Q: How does a nanobody hold on to a largely helical surface where acidic and basic side chains lie beside nonpolar ones? The target is a DUF4878 domain-containing protein from Solirubrobacterales.

Target sequence: MTVRTRRLAALLAALSAFAAGCGGESDTDLVRDTVRSYGEASAKKDYQRICDDLVAKELLRSVEAVGLPCELAFKRGLQEVKNPRVEVGEVTVNKSKALVQVRSSAEGQPDSQDTLELTLEGGEWRISSLAKAQPQPPQPAAP

Starting nanobody: DVQLQASGGGSVQAGGSLRLSCVASQNISNAYRLGWYRQVPGSQRERVALITRVGTKYAGSVEGRFTISRDNAKNSIYLQMNNLKPEDSAVYYCRALYDGTYWGQGTQVTVSS

Structure prediction before any mutation:
């Protein structure tokens, strides 16, 4: 007489629900894709891609504020940077805003950690603020 | 929401000219970027001409032959295409950047040799 036949099969029905959510990309994945595309475009010096597809209008306005076309402004910032790489870390999404931790590296430069800001524009995630490298922003010191 | 209606495409022999038009449902003076793009089946969409707040830009392959312009009173963007080559054959799309990106439905340009 086998008395201890467990009824574990009754609990397996609760696990089938998680398969229904696998059909689409999350906002976190889409934000990460934008930042990776920015890193790739930067490495390829594809300033048109950056300016047309990857930056938000607020950043575009800020970049062009000195009277230069966006593409020339990014060229000035990136033309001397050799083999840039961007590693995407933690992504936080809140409604139409996102914060992305990135580690940036390039030949002959120390690595940096920065936070990028993104915003949702017309159904597309775009970079709205590039992180400043050092100096550190005025923030409370961590305990 | 912004709607863009592109027109003016057609068939022309090499060396010929066409003028594309794009009418926007909103005041185009508020747009951050206005442009024309083209696409051949199986390829990525290519930027041909652009108007920004600081000026105009052209793809190298069309510079000197194509002219982008705008008429704010008619909410219209134009592409004058002169000295057309078979390589210019594509579907041409207008684009406007406001609070997001908006595309026209495209107009076919066919240049025969």
């Amino acid at each position: 007489m086998t008395v201890r036949t467990r009824r574990l099969a009754a609990l397996l029905a609760a696990l089938s629900a998680f398969a229904a959510g696998c059909g689409g990309e999350s906002d976190t994945d889409l934000v990460r894709d934008t930042v990776r595309s920015y890193g790739e475009a930067s490495a390829k010096k594809d300033y048109q891609r950056i300016c047309d597809d990857l930056v938000a209008k607020e950043l575009l306005r800020s970049v062009e504020a000195v009277g230069l076309p966006c593409e020339l402004a990014f060229k000035r910032g990136l033309q001397e940077v050799k083999n840039p790489r961007v590693e995407v870390g933690e992504v936080t999404v809140n409604k139409s805003k996102a914060l992305v931790q990135v580690r940036s590296s390039a030949e002959g430069q120390p690595d940096s950690q920065d936070t990028l800001e993104l915003t949702l524009e017309g159904g597309e995630w775009r970079i709205s603020s590039l992180a400043k490298a050092q100096p550190q922003p005025p923030q409370p010191a961590a305990p | 929401d912004v709607q863009l209606q592109a027109s003016g495409g057609g068939s022309v022999q090499a060396g010929g000219s066409l003028r594309l038009s794009c009418v926007a449902s909103q005041n185009i003076s508020n747009a951050y970027r206005l442009g024309w793009y083209r696409q051949v089946p199986g390829s990525q969409r290519e930027r041909v001409a652009l108007i920004t707040r600081v000026g105009t830009k052209y793809a190298g392959s069309v510079e000197g032959r194509f002219t982008i312009s705008r008429d704010n009173a008619k909410n219209s963007i134009y592409l004058q295409m002169n000295n057309l080559k078979p390589e210019d054959s594509a579907v041409y799309y207008c684009r406007a950047l406001y609070d997001g990106t908006y595309w026209g439905q495209g107009t076919q340009v066919t240049v025969s040799s």

A: It has to balance charge against shape. All structures and outcomes here are predictions, with no binding measurements behind them. Numbering runs sequentially along each chain, without an antibody scheme.

Initially, binder R33 in CDR1 forms salt bridges with target D52, E64 and E71, and framework R47 with D52 and E71. Binder Y37 and R95 hydrogen-bond to target D52. Binder Y32 rests against target K57 and R61, and binder V54 against target G67 and P69. Each candidate is built from and compared with the incumbent, the best design so far.

Q: What happens with L97->G and D99->Q in CDR3?

A: The modelled interface deteriorates sharply. Binder L97 only grazes target L60, and D99 target K57, E121 and G122, yet the candidate has no reliable pose. Glycine may loosen the loop, but the swaps' effects cannot be separated.

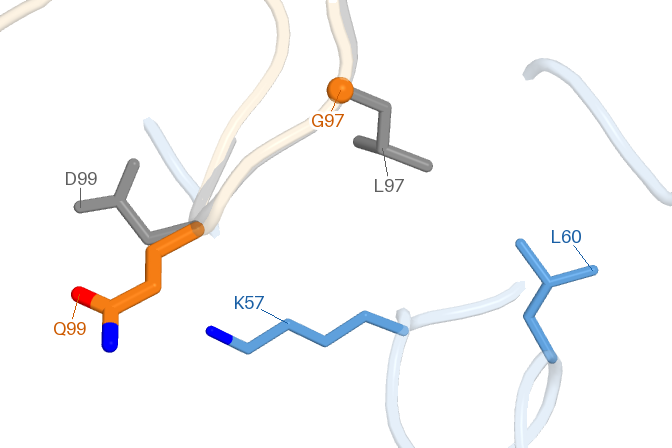
L97->G and D99->Q are overlaid on the incumbent's pose, with old side chains gray, new ones orange, and target K57 and L60 blue. These views use one predicted model apiece and draw its polar contacts as dashes; only those that persist from model to model count as bonds in the text.

Q: What about V54->Y in CDR2?

A: It is predicted to bind far worse. Valine fits against target G67 and P69, whereas tyrosine leaves the docking uncertain. A large aromatic ring may be too bulky for this loop.

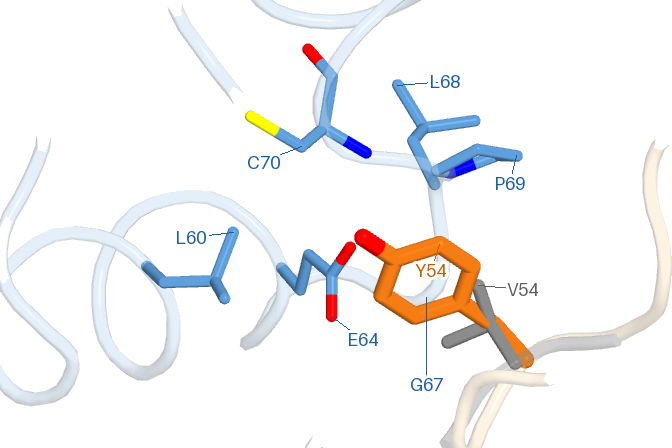
V54->Y is overlaid on the incumbent's pose near target E64, G67, L68 and P69.

Q: And D99->N with G100->L in CDR3?

A: That pair is computed to be strongly unfavorable. Both original residues brush target E121 and G122, and no dependable pose remains afterward. Such faint contacts do not explain the loss.

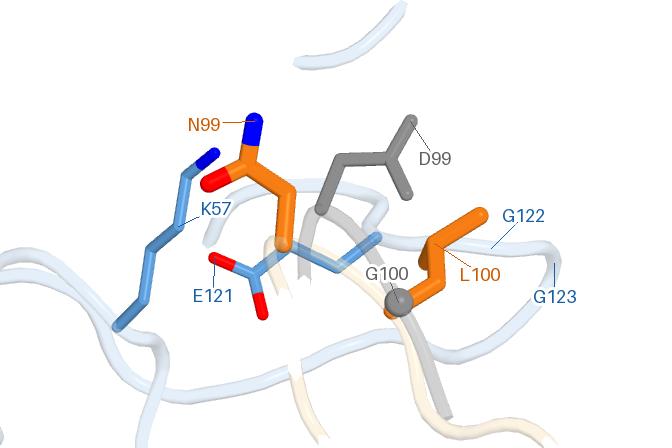
D99->N and G100->L are superimposed on the incumbent's pose beside target K57, E121 and G122.

Q: How does R33->A in CDR1 fare with D99->N?

A: Predicted binding is far worse, with no convincing placement. Alanine cannot reproduce arginine's salt bridges to target D52, E64 and E71. That is a likely cause, although D99->N may contribute.

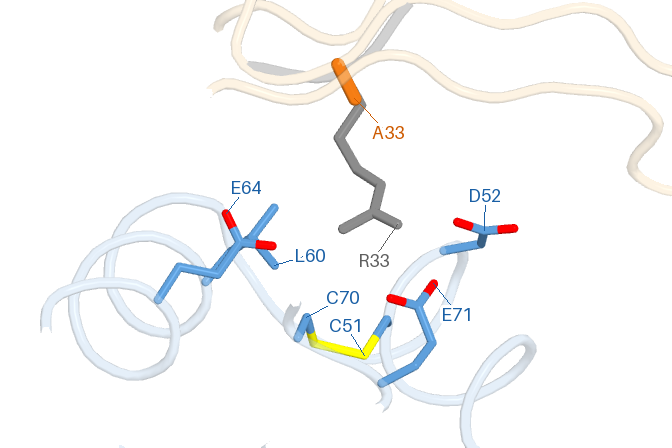
R33->A is laid onto the incumbent's pose among target D52, L60, E64 and E71.

Q: What does G100->N do alone?

A: The modelled interface deteriorates greatly. Glycine lightly touches target E121 and G122, while the asparagine candidate cannot be placed reliably. The contacts offer no clear reason.

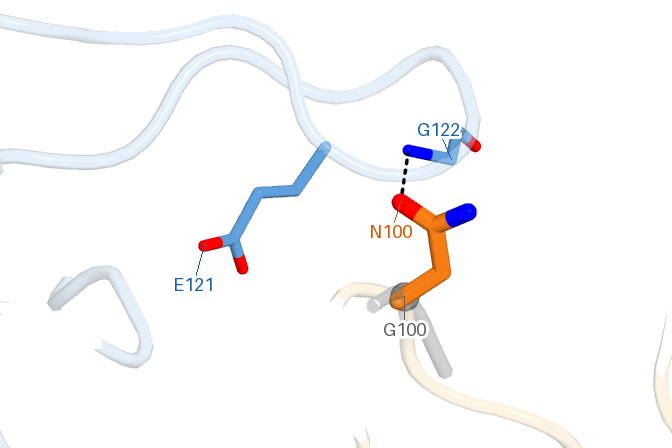
G100->N appears beside target E121 and G122.

Q: What of T52->F in CDR2 and Y98->F in CDR3?

A: Together they are computed to be highly unfavorable. Binder T52 just reaches target E64, and Y98 target K57; afterward the pose is uncertain. Both swaps remove a hydroxyl and one adds bulk, but the cause is unresolved.

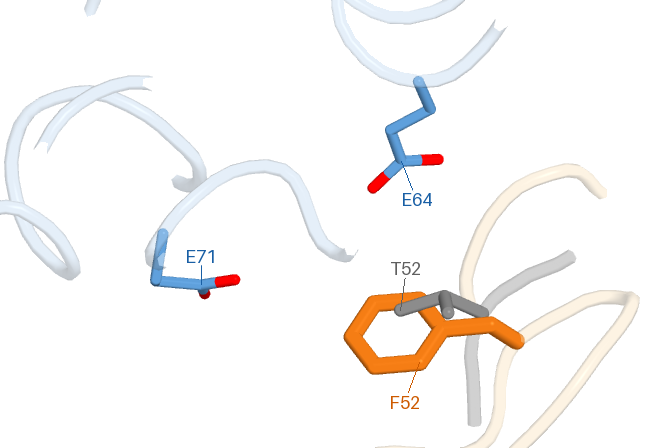
T52->F is overlaid on the incumbent's pose near target E64 and E71.

Q: Suppose V54->P comes with G100->Q?

A: The candidate is predicted to bind worse. Valine's fit against target G67 and P69 and glycine's light contacts give way to an uncertain pose. Proline may constrain CDR2 awkwardly here, though its effect is not isolated.

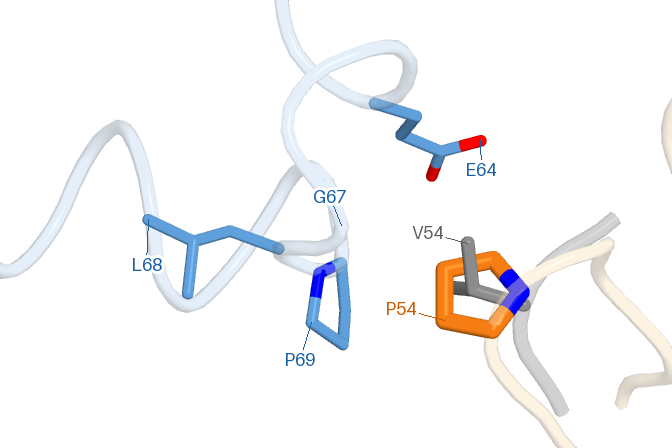
V54->P is shown with target E64, G67, L68 and P69.

Q: What follows from K57->Y in the binder's CDR2?

A: The modelled interface improves, and this becomes the incumbent. Lysine lies against target E71; with tyrosine the pose shifts and the contact moves to target P69. Aromatic rings often pack well against proline, which plausibly explains the gain.

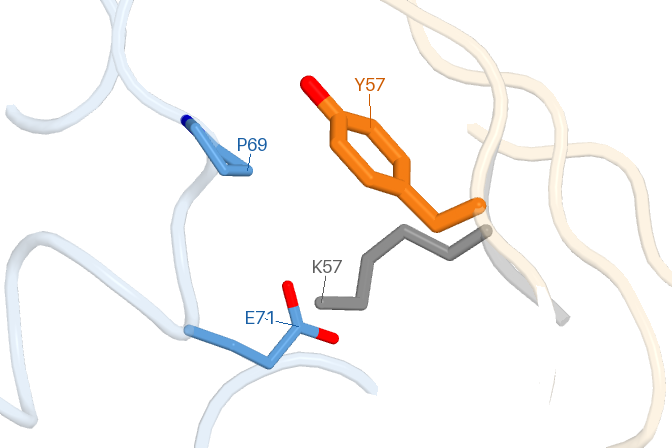
Binder K57->Y appears with target P69 and E71.

Q: How about Y32->R in CDR1 with D99->Y?

A: Binding is predicted to be worse. In a shifted pose, binder R32 keeps tyrosine's contact with target K57, loses R61, and forms a salt bridge with E121 while approaching positively charged R126. Binder D99's backbone hydrogen bond to target G122, present in this incumbent, gives way to glancing contacts. Repulsion and lost contacts may outweigh the new bridge.

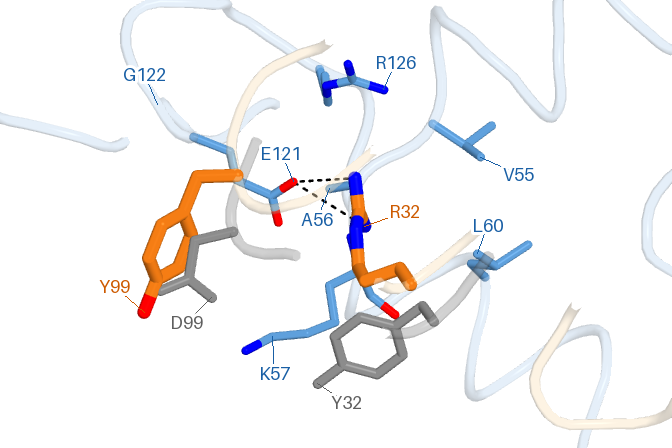
Y32->R and D99->Y are shown with target K57, E121, G122 and R126.

Q: And V54->L with Y98->L?

A: This pair is computed to be favorable and is carried forward. Binder L54 keeps valine's current contacts with target E64, G67 and P69 and adds L68, suggesting that a longer aliphatic chain covers the loop better. Binder L98 grazes target K57, where Y98 has no steady contact in the incumbent. As the pose shifts, binder L97 also packs against that lysine and D99 gains a backbone hydrogen bond to it. Either swap could be responsible.

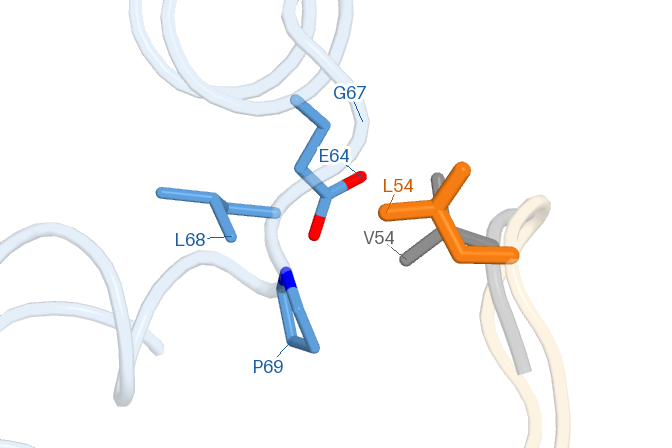
V54->L appears against target E64, G67, L68 and P69.

Q: What do R95->Y and Y102->W do in CDR3?

A: The modelled interface deteriorates severely, leaving no trustworthy pose. Binder R95 holds target D52 through a salt bridge and a hydrogen bond to its backbone, while Y102 has no steady partner. Losing arginine's charge seems the likelier cause.

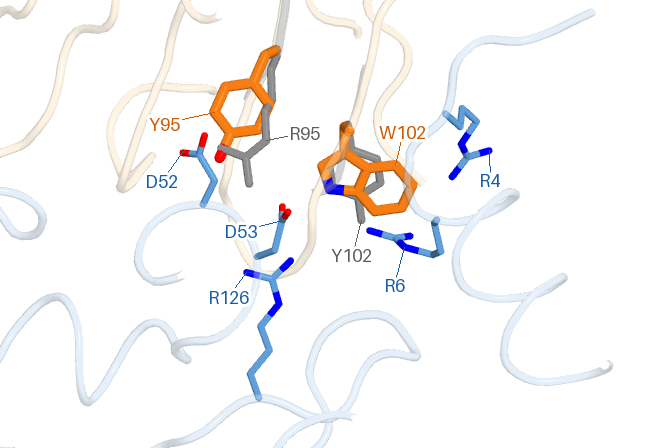
R95->Y and Y102->W are laid onto the incumbent's pose near target D52, D53 and R126.

Q: What about R33->Y with T52->Y?

A: The candidate is predicted to bind far worse. Binder Y33 retains contact with target L60 and hydrogen-bonds to E64, but arginine's salt bridges disappear. Binder Y52 goes beyond threonine's light touch, packing against target E64, L68 and P69 and bonding to G67's backbone. Meanwhile the pose shifts, and binder L54 loses target E64, L68 and P69. The new contacts apparently cannot repay those losses.

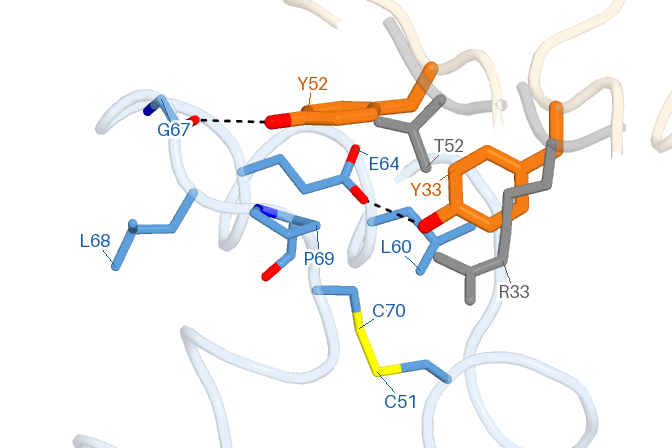
R33->Y and T52->Y are shown with target L60, E64, G67, L68 and P69.

Q: How do L54->F and R95->Q fare?

A: They are computed to be very unfavorable, and the docking becomes uncertain. Phenylalanine may crowd the target loop around L68 and P69 where leucine fits, while neutral glutamine cannot form a salt bridge with target D52.

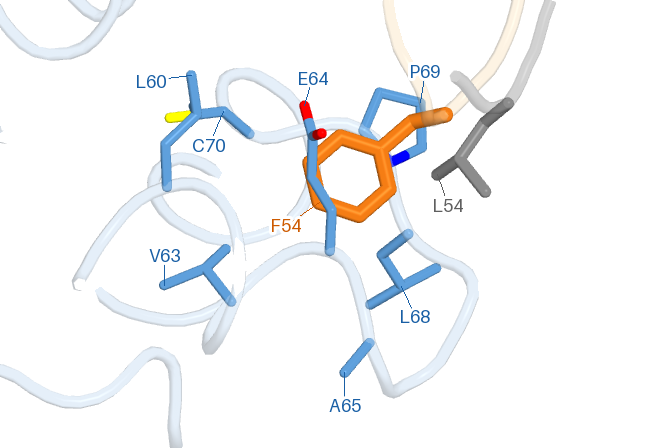
L54->F is superimposed on the incumbent's pose beside target E64, L68 and P69.

Q: And R33->L with D99->T?

A: Predicted binding is much worse, with no reliable pose. Leucine might suit target L60 but offers no charge to the acids that arginine engages. Binder D99's backbone hydrogen bond to target K57 may also be disturbed.

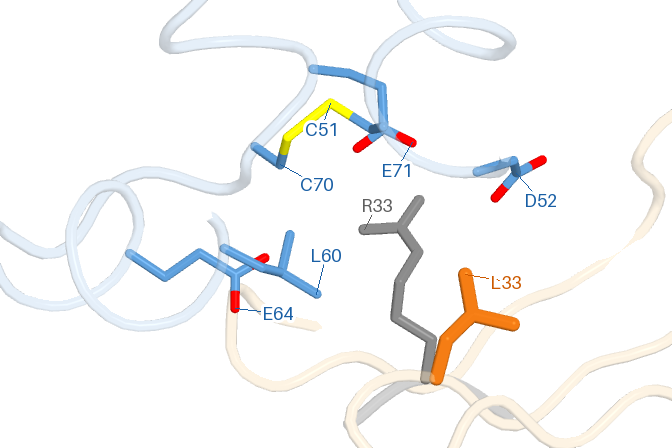
R33->L is overlaid on the incumbent's pose among target D52, L60, E64 and E71.

Q: What happens with R53->P in CDR2 and G100->N?

A: The candidate is predicted to bind better and becomes the incumbent. Binder R53 sits near target R61, a like charge; proline makes no steady contact and presumably relieves that repulsion. Where glycine only brushes target G122, N100 packs against it and hydrogen-bonds to its backbone.

The pose shifts, and binder Y32 gains packing with target L60 and E64 and a hydrogen bond to E64. Binder R33 loses contact with target C51, and binder D99 and T101 lose hydrogen bonds to target K57 and R126, respectively. Since G100->N alone is strongly unfavorable in the starting model, its effect seems to depend on the surrounding swaps.

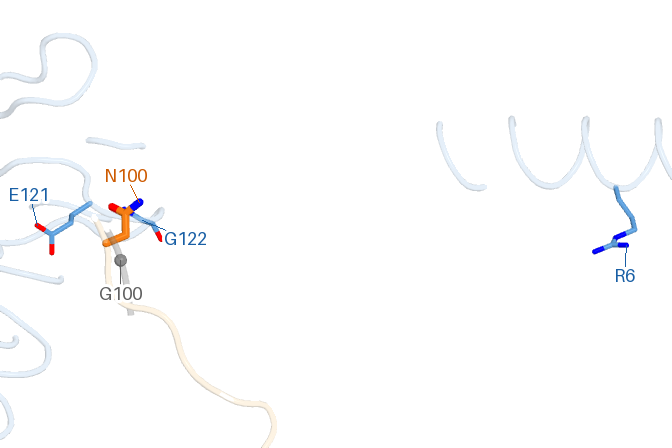
G100->N is shown with target R6, E121 and G122.

Q: What of R33->Y with Y57->I?

A: The modelled interface deteriorates sharply. Binder Y33 again contacts target L60 and E64 without salt bridges, I57 lacks tyrosine's contact with target P69, and binder R95 loses its bond to target D52's backbone. Lost charge pairing and lost packing probably both matter.

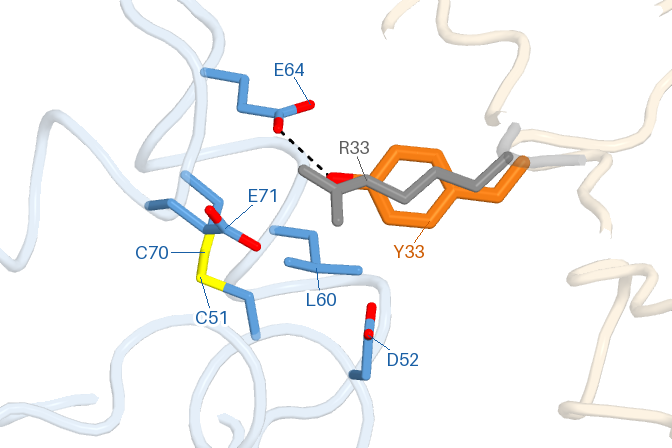
R33->Y appears among target D52, L60, E64 and E71.

Q: How about Y32->R with R95->I?

A: This is computed to be strongly unfavorable, with no dependable placement. Arginine brings positive charge toward target K57 and R61, where tyrosine packs, and isoleucine cannot replace the salt bridge to target D52. Either could explain the loss.

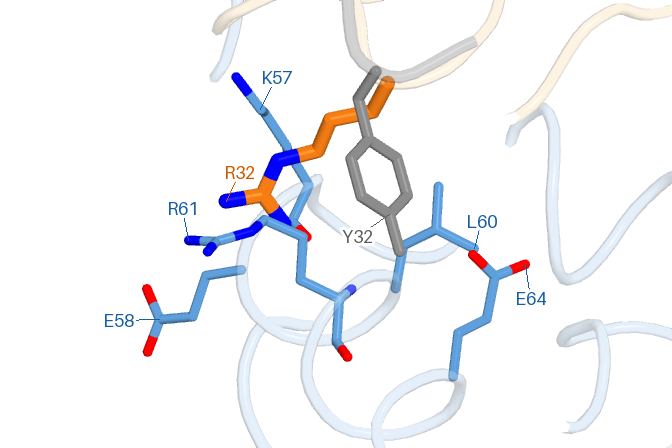
Y32->R is laid onto the incumbent's pose near target K57, L60, R61 and E64.

Q: And Y32->N with L98->D?

A: The candidate is predicted to bind far worse, and its pose is uncertain. Asparagine is probably too small to cover target K57, L60, R61 and E64 as tyrosine does. Aspartate might attract target K57, but could also disturb binder L98's backbone hydrogen bond to it.

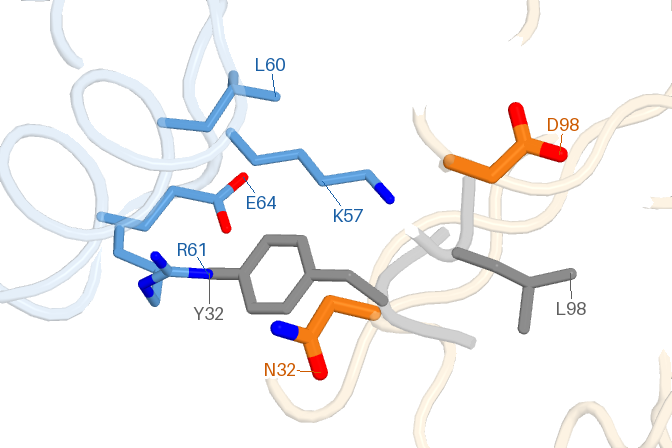
Y32->N and L98->D are shown with target K57, L60, R61 and E64.

Q: Which design is best overall?

A: The one carrying R53->P, V54->L, K57->Y, Y98->L and G100->N. It is predicted to bind far better than the start, with a confidently modelled interface.

Its sequence is: DVQLQASGGGSVQAGGSLRLSCVASQNISNAYRLGWYRQVPGSQRERVALITPLGTYYAGSVEGRFTISRDNAKNSIYLQMNNLKPEDSAVYYCRALLDNTYWGQGTQVTVSS

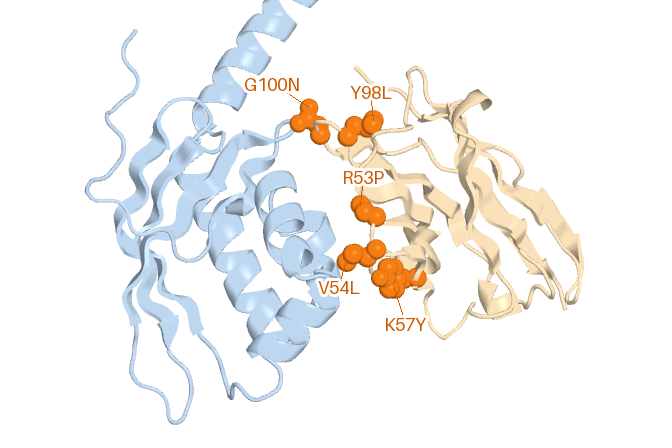
The final complex shows the target in pale blue and the binder in pale orange, with side chains that differ from the start as orange spheres.

Q: What does this target want from a binder?

A: The predictions favor positive charge facing target D52, E64 and E71, supplied by binder R33, R47 and R95, with Y37 hydrogen-bonding to D52. Around that center they favor shape-matched packing: aromatic Y32 along the target helix, aliphatic L54 on the target's G67 to P69 loop, and aromatic Y57 against target P69. In CDR3, L97 and L98 engage target K57, while polar N100 meets target G122's backbone.

They argue against neutral replacements for binder R33 or R95 and against giving up Y32's ring, although all those swaps come paired with others. They also disfavor aromatic bulk at binder position 54, and suggest caution with positive charge near target R61 or more of it near R126. Even lightly touching CDR3 positions are sensitive in these models, so a swap there needs judging in the design that will carry it.